Researcher: How does a binder grip a surface made largely of small side chains and exposed backbone? This site on a SnoaL-like domain-containing protein is a helix rich in alanine, flanked by loops, with few large groups to hold.

The target sequence is: MTAHTTAAAARIAPALTRWQQGIGAGDLDRIASAFTTDALFQGLLPEHSIGRAGVVAYYASQPVPLTVEYDVLRAHDLGDDAVVAYLEALFHLEGRDDIVTHLTLVFEREADDLLISHYHVSRVN

The starting minibinder is: SEEKKEEKKKELEKIFKYFFGNDPRWYEQNIEIFLKNDDKLKKFLKYLKNSKESDDEIIDALFKLLD

Co-folded model of the target and the binder:
């Protein structure tokens, strides 16, 4: 991991922590707080949604409780106001097989926070 | 009841068209989950009401269908 990758990873950690903690607690407000107001979100379906409500609908509709573990594999600053990151994320579903995913995330500044503005996921397993 | 379920579906479609566009394949899966689980639907509606991201009139109509 390069110095730029490590620094960029530190800048996005607060939003990723909100996302992870919100998912694990089933806390829709906390999940939404990890995303920009008009975030583009593509879950494990081909179509995307727009806005925090789309993100919340996706996670609220999960059939069982879930948690997520992730590694930031790449993170690159796009100036002071944006980061692009590539993650591996393991979703643990209660009573079901884990889902391993790769994520491409764009973070953009909204007020004082660097939040997820674009979320695209592919299932590995 | 079938009439209540169909009315819930119509109101949910109004909400989902704001956020998911007009592709019925995408939002029909999400709507079906909410129609089968009132607790999940209540939790989603509470989020929308509190966040003011959707039309209160539609949200209130859906809450009445859950009572």

Modeller: Such a surface generally calls for close packing and well-placed hydrogen bonds. All structures and binding outcomes here are computed predictions, not measurements. Each design is compared with the best so far, the template.

Researcher: Binder loop residue E53 hydrogen-bonds to the backbone of target A53. Does E53A leave predicted binding better or worse?

Modeller: Worse, so the starting design remains the template. The variant has no reliable bound pose. Alanine may be too short to reach the target from this loop.

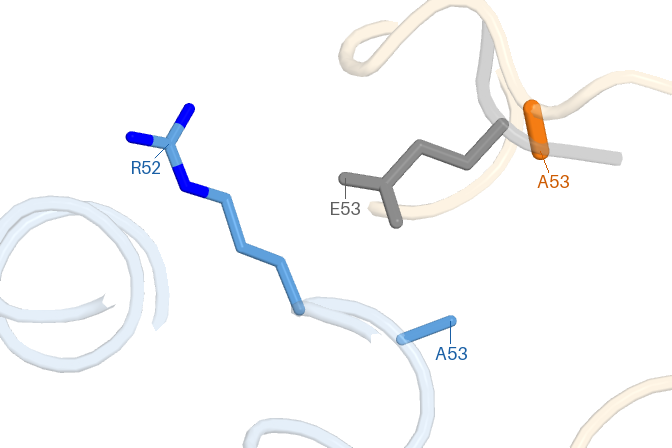
E53A near target R52 and A53, with the old side chain gray, the new one orange and target residues blue. These views use one predicted model apiece and draw its polar contacts as dashes; some don't hold up in repeat predictions, and the text doesn't count them.

Researcher: N30, in binder helix 2, hydrogen-bonds to target S61. Would N30I be a gain or a loss?

Modeller: A large predicted gain, and N30I enters the template. I30 packs against target A57 and S61, suggesting that nonpolar bulk suits this helix face better than an amide. Elsewhere, binder F20 gains contact with target A53, while binder E53 loses its hydrogen bond, so that bond appears dispensable.

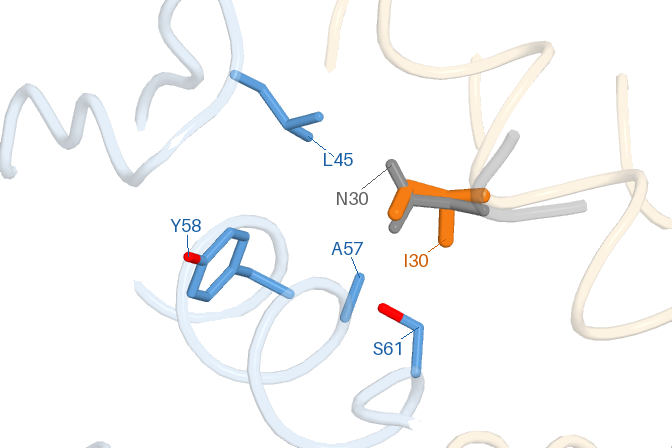
N30I with target L45, A57, Y58 and S61.

Researcher: W26, also in binder helix 2, lies against target E47, H48, S49 and G54. Will W26I let the binder engage more strongly?

Modeller: No, far less strongly in the prediction, and W26 stays. No convincing complex emerges, probably because compact isoleucine cannot cover the target loop as the broad indole does.

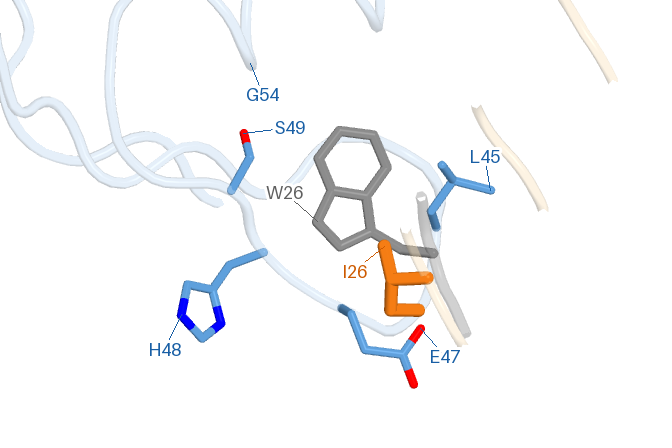
W26I overlaid on the template's pose, with target L45, E47, H48, S49 and G54.

Researcher: K40, in binder helix 3, touches target S61 and hydrogen-bonds to the backbone of target Q62. Would you call K40N a stronger or weaker binder?

Modeller: Neither; predicted binding is comparable, and the template keeps K40. Asparagine bonds to the backbone of target A60 and Q62, so one polar arrangement seems to replace another.

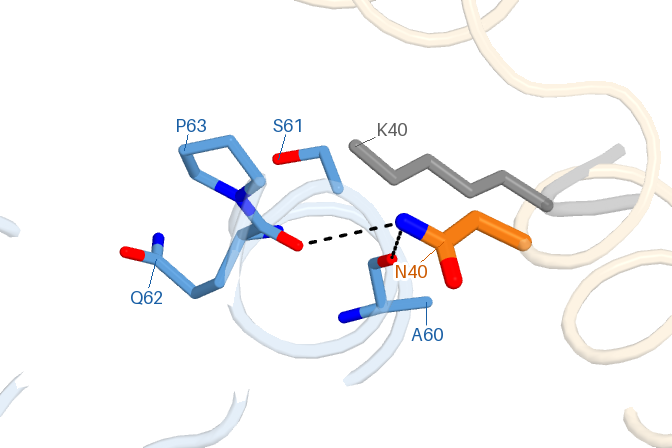
K40N with target A60, S61, Q62 and P63.

Researcher: Binder I33 contacts target S61, and binder F44 covers target V56 and A57. Binder Y47 rests on target L28, D29, A32 and V56, while binder E53 grazes target R52 and A53. True or false: I33L+F44L+Y47F+E53I changes binding very little.

Modeller: False; predicted binding deteriorates sharply, and the template stands. The variant cannot be placed with confidence. Losing the ring at 44 or the hydroxyl at 47 could matter, but the mutations' effects cannot be separated.

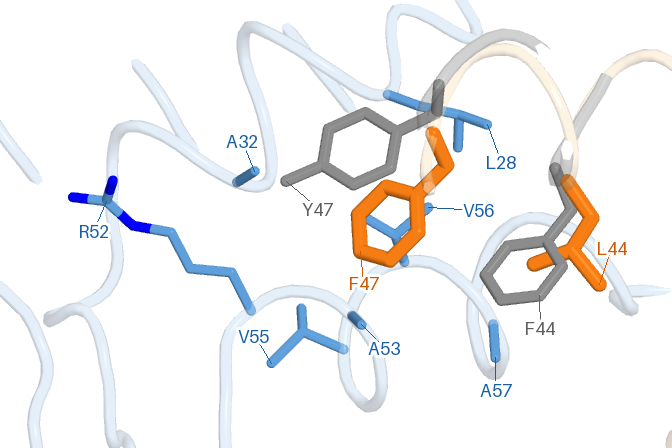
Y47F and F44L overlaid on the template's pose, with target L28, A32, R52, A53, V55, V56 and A57.

Researcher: F20, in binder helix 1, sits against target S49, A53 and G54. Tell me whether F20Y binds better or worse than the template.

Modeller: Better, by prediction, and it is carried forward. Y20 lies along target E47, H48 and S49. Binder F19 gains a backbone-to-backbone hydrogen bond with target I50, and binder E53 packs against target A53 and regains its bond there. Binder W26 loses target S49, and binder I30 loses target A57. The hydroxyl may favor the polar loop, settling the neighboring backbone into place.

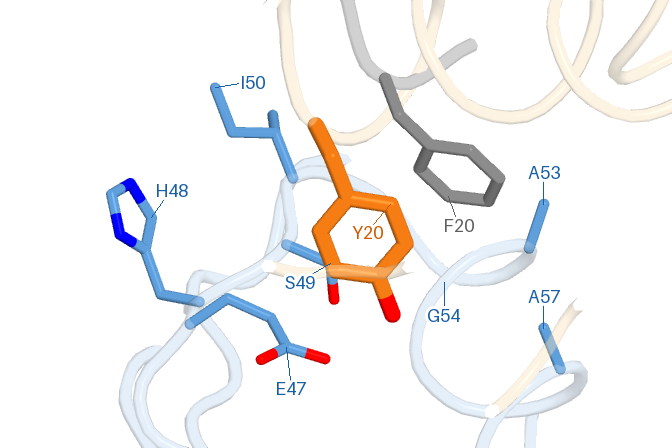
F20Y with target E47, H48, S49, I50, A53, G54 and A57.

Researcher: Binder Y20 lines that loop, and binder I30 touches target L45 and S61. Binder S51 and F63 make no lasting target contact. Would Y20F+I30N+S51E+F63L be a gain or a loss?

Modeller: A large predicted loss, so none is kept. The binding pose is uncertain. Undoing two favorable mutations is the likely cause, though S51E and F63L may contribute.

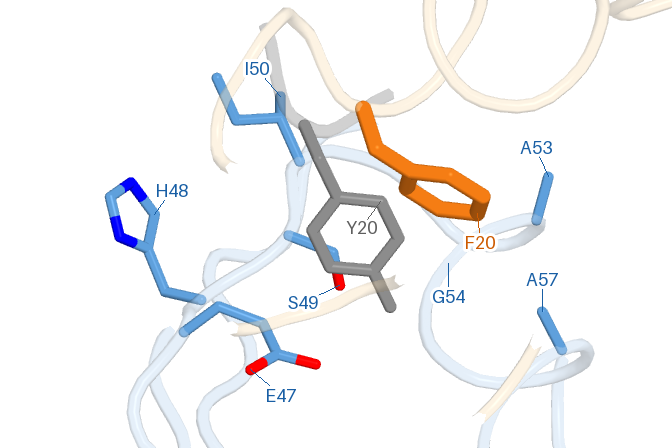
Y20F overlaid on the template's pose, with target E47, H48, S49, I50, A53, G54 and A57.

Researcher: F16, in binder helix 1, packs against target A57. Will F16L make the binder engage more strongly?

Modeller: Yes, more strongly as modelled, and L16 joins the template. Leucine only brushes target A57, while binder F19 gains contact with target G54. A smaller residue may let its neighbors settle closer.

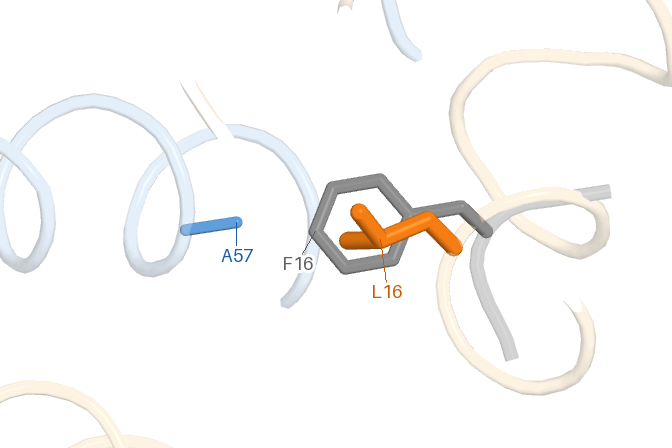
F16L with target A57.

Researcher: Binder W26 now rests on target P46 and E47. If W26I were made on this template, would the binder be stronger or weaker?

Modeller: Much weaker, as predicted, so W26 remains. Again there is no dependable pose. Although its contacts have shifted, the large ring still seems necessary against this loop.

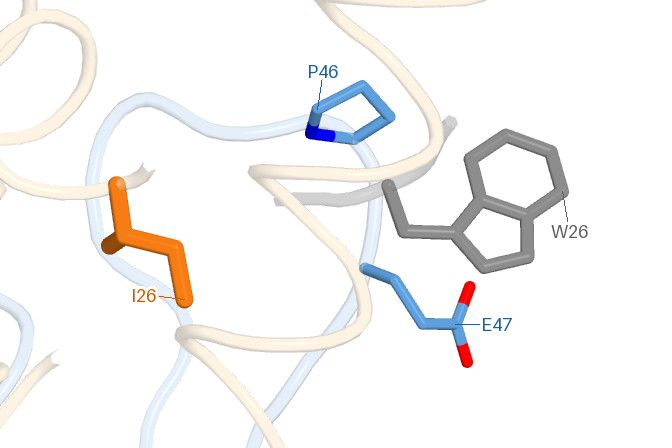
W26I overlaid on the template's pose, with target P46 and E47.

Researcher: F34, in binder helix 2, covers target A60 and S61. True or false: F34R changes binding very little.

Modeller: False; computed binding deteriorates greatly, and F34 stays. No clear bound arrangement appears. Arginine probably fits poorly because it brings a charge onto a small, uncharged patch.

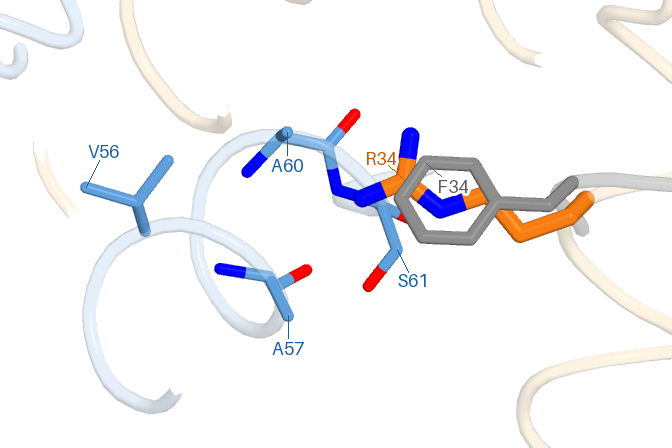
F34R overlaid on the template's pose, with target V56, A57, A60 and S61.

Researcher: Binder I33 touches target S61, and binder F44 lies on target V56 and A57. Binder N50 and F63 lack steady target contacts. Does I33G+F44Y+N50K+F63M leave binding better or worse?

Modeller: Far better in the prediction, and all four enter the template. Y44 hydrogen-bonds to the backbone of target A53 and packs against target V56, A57 and A60. K50 forms a salt bridge with target D29. G33 scarcely reaches target S61, and M63 still has no steady partner.

Binder I30 gains target A57 and Y58, binder F34 gains target A57, and binder K40 loses its packing against target P63. The new polar bonds may help, as may the room left by glycine, but no single mutation can take the credit.

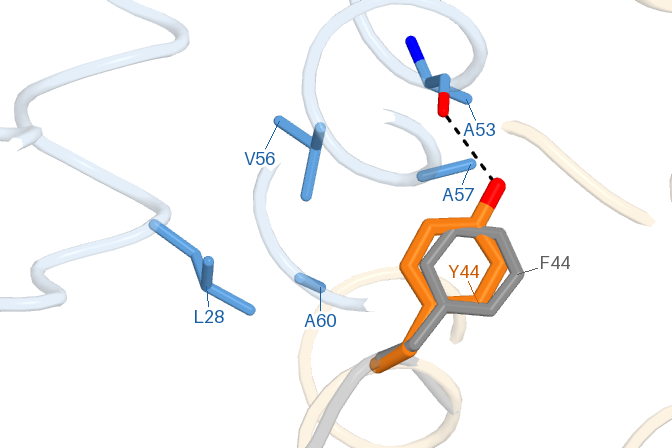
F44Y with target L28, A53, V56, A57 and A60.

Researcher: Binder L16 only grazes target A57. Would L16M be a gain or a loss?

Modeller: A predicted loss, so L16 stays. Methionine restores packing against target A57. Both it and phenylalanine make that contact and fare worse than leucine, which suggests that extra reach here hinders the fit elsewhere.

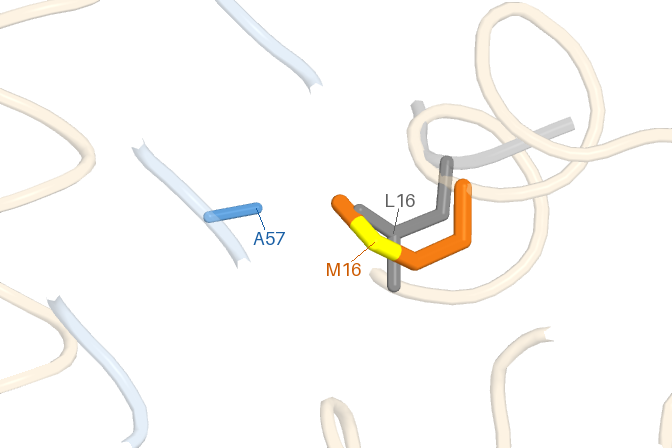
L16M with target A57.

Researcher: Binder Y44 bonds to the backbone of target A53 and covers target V56, A57 and A60. Will Y44W let the binder engage more strongly?

Modeller: No, about as strongly by prediction, and the template keeps Y44. Tryptophan retains the hydrogen bond and the packing on target V56 and A57, though not A60. Either ring can apparently supply a flat face and a donor.

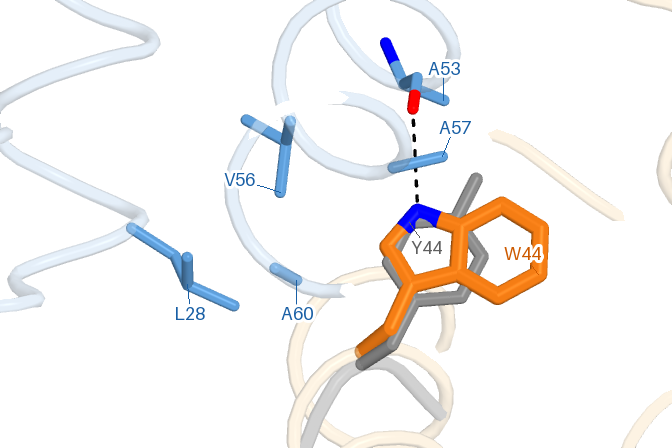
Y44W with target L28, A53, V56, A57 and A60.

Researcher: Starting from those same tyrosine contacts, would you call Y44I a stronger or weaker binder?

Modeller: Far weaker as computed, and it is not kept. It has no trustworthy pose. Isoleucine lacks both ring and donor. Earlier templates dock with phenylalanine here, so losing the ring is probably an important part of the cost.

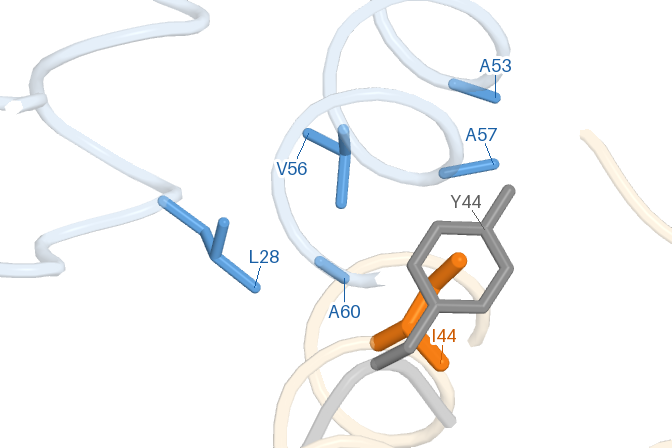
Y44I overlaid on the template's pose, with target L28, A53, V56, A57 and A60.

Researcher: Binder K40 now hydrogen-bonds to the backbone of target Q62 and P63. True or false: K40A changes binding very little.

Modeller: True, according to the prediction, and the template is unchanged. Alanine loses those bonds and just skims target A60. Bonds from a flexible lysine may offer little advantage over bonds to water.

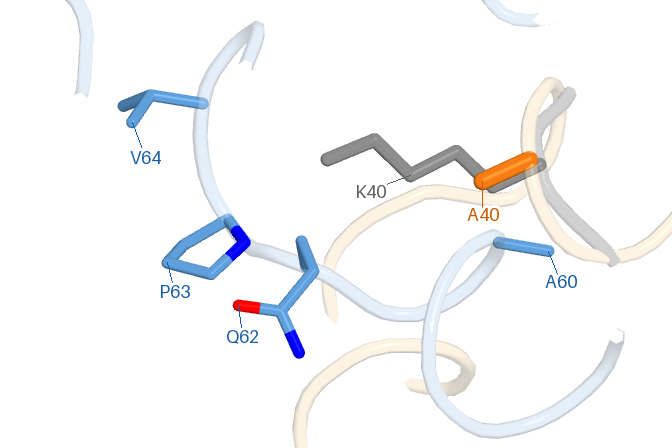
K40A with target A60, Q62, P63 and V64.

Researcher: Q29, in binder helix 2, leans on target L45. Tell me whether Q29H leaves binding better or worse.

Modeller: Worse as modelled, so Q29 stays. Histidine also touches target L45, and the contacts do not explain the difference.

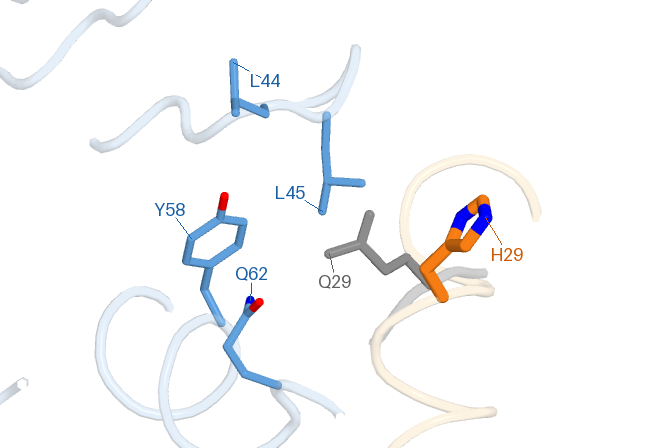
Q29H with target L44, L45, Y58 and Q62.

Researcher: Binder W26 touches target P46 and E47, and binder I30 contacts target L45, A57, Y58 and S61. Binder K40 bonds to the target backbone at Q62 and P63. Binder E53 lies against target R52 and A53, bonding to the latter's backbone. Would W26Y+I30Y+K40Q+E53M be a gain or a loss?

Modeller: A large predicted loss, and the template stands. Y26 keeps only target E47, Y30 has the same partners as isoleucine, Q40 bonds to the backbone of target A60, and M53 touches target A53 without a hydrogen bond. Binder Q29 gains a bond to the backbone of target E47. However, binder F19 loses its bond to target I50 and its contact with target G54, and binder Y20 loses target H48. Together, the mutations may shift binder helix 1 away from the target loop, though none can be singled out.

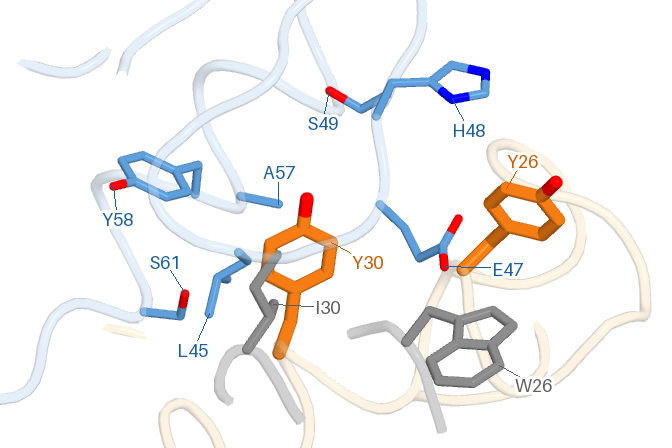
I30Y and W26Y with target L45, E47, H48, S49, A57, Y58 and S61.

Researcher: Which design is best overall?

Modeller: The one carrying F16L+F20Y+N30I+I33G+F44Y+N50K+F63M. It is predicted to bind far better than the start, with a confidently modelled interface.

Its sequence is: SEEKKEEKKKELEKILKYFYGNDPRWYEQIIEGFLKNDDKLKKYLKYLKKSKESDDEIIDALMKLLD

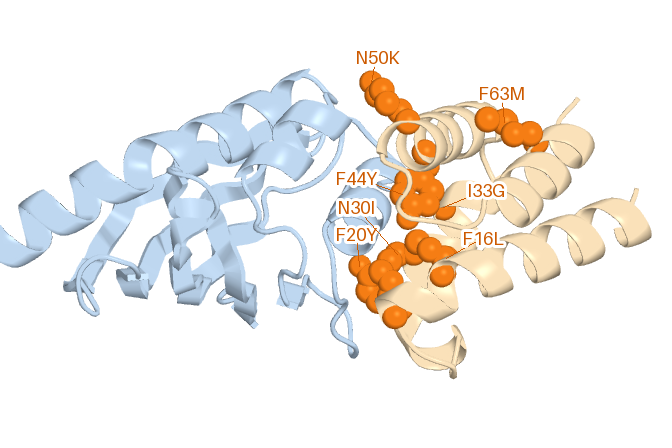
The whole final complex, with the target pale blue, the binder pale orange and side chains that differ from the start as orange spheres.

Researcher: What does this target want from a binder?

Modeller: The predictions favor nonpolar and aromatic cover over the target helix from A53 to S61. On the binder, that means isoleucine at 30, phenylalanine at 34, and at 44 a ring that can donate a hydrogen bond, either tyrosine or tryptophan. Along the target loop from L45 to I50, they favor binder W26, Y20 and Q29. In the final model, binder Y20 also bonds to the backbone of target G54, and binder F19 pairs its backbone with that of target I50.

Around target L28 and D29, binder K43 and Y47 supply packing and binder K50 a salt bridge, although their individual worth is untested. Binder position 53 prefers glutamate to alanine, whereas position 40 accepts lysine, asparagine or alanine about equally.

The predictions argue against isoleucine in place of the binder's rings at 26 and 44, arginine at 34 and histidine at 29. At binder position 16 they favor leucine over phenylalanine or methionine, even though leucine touches the target less.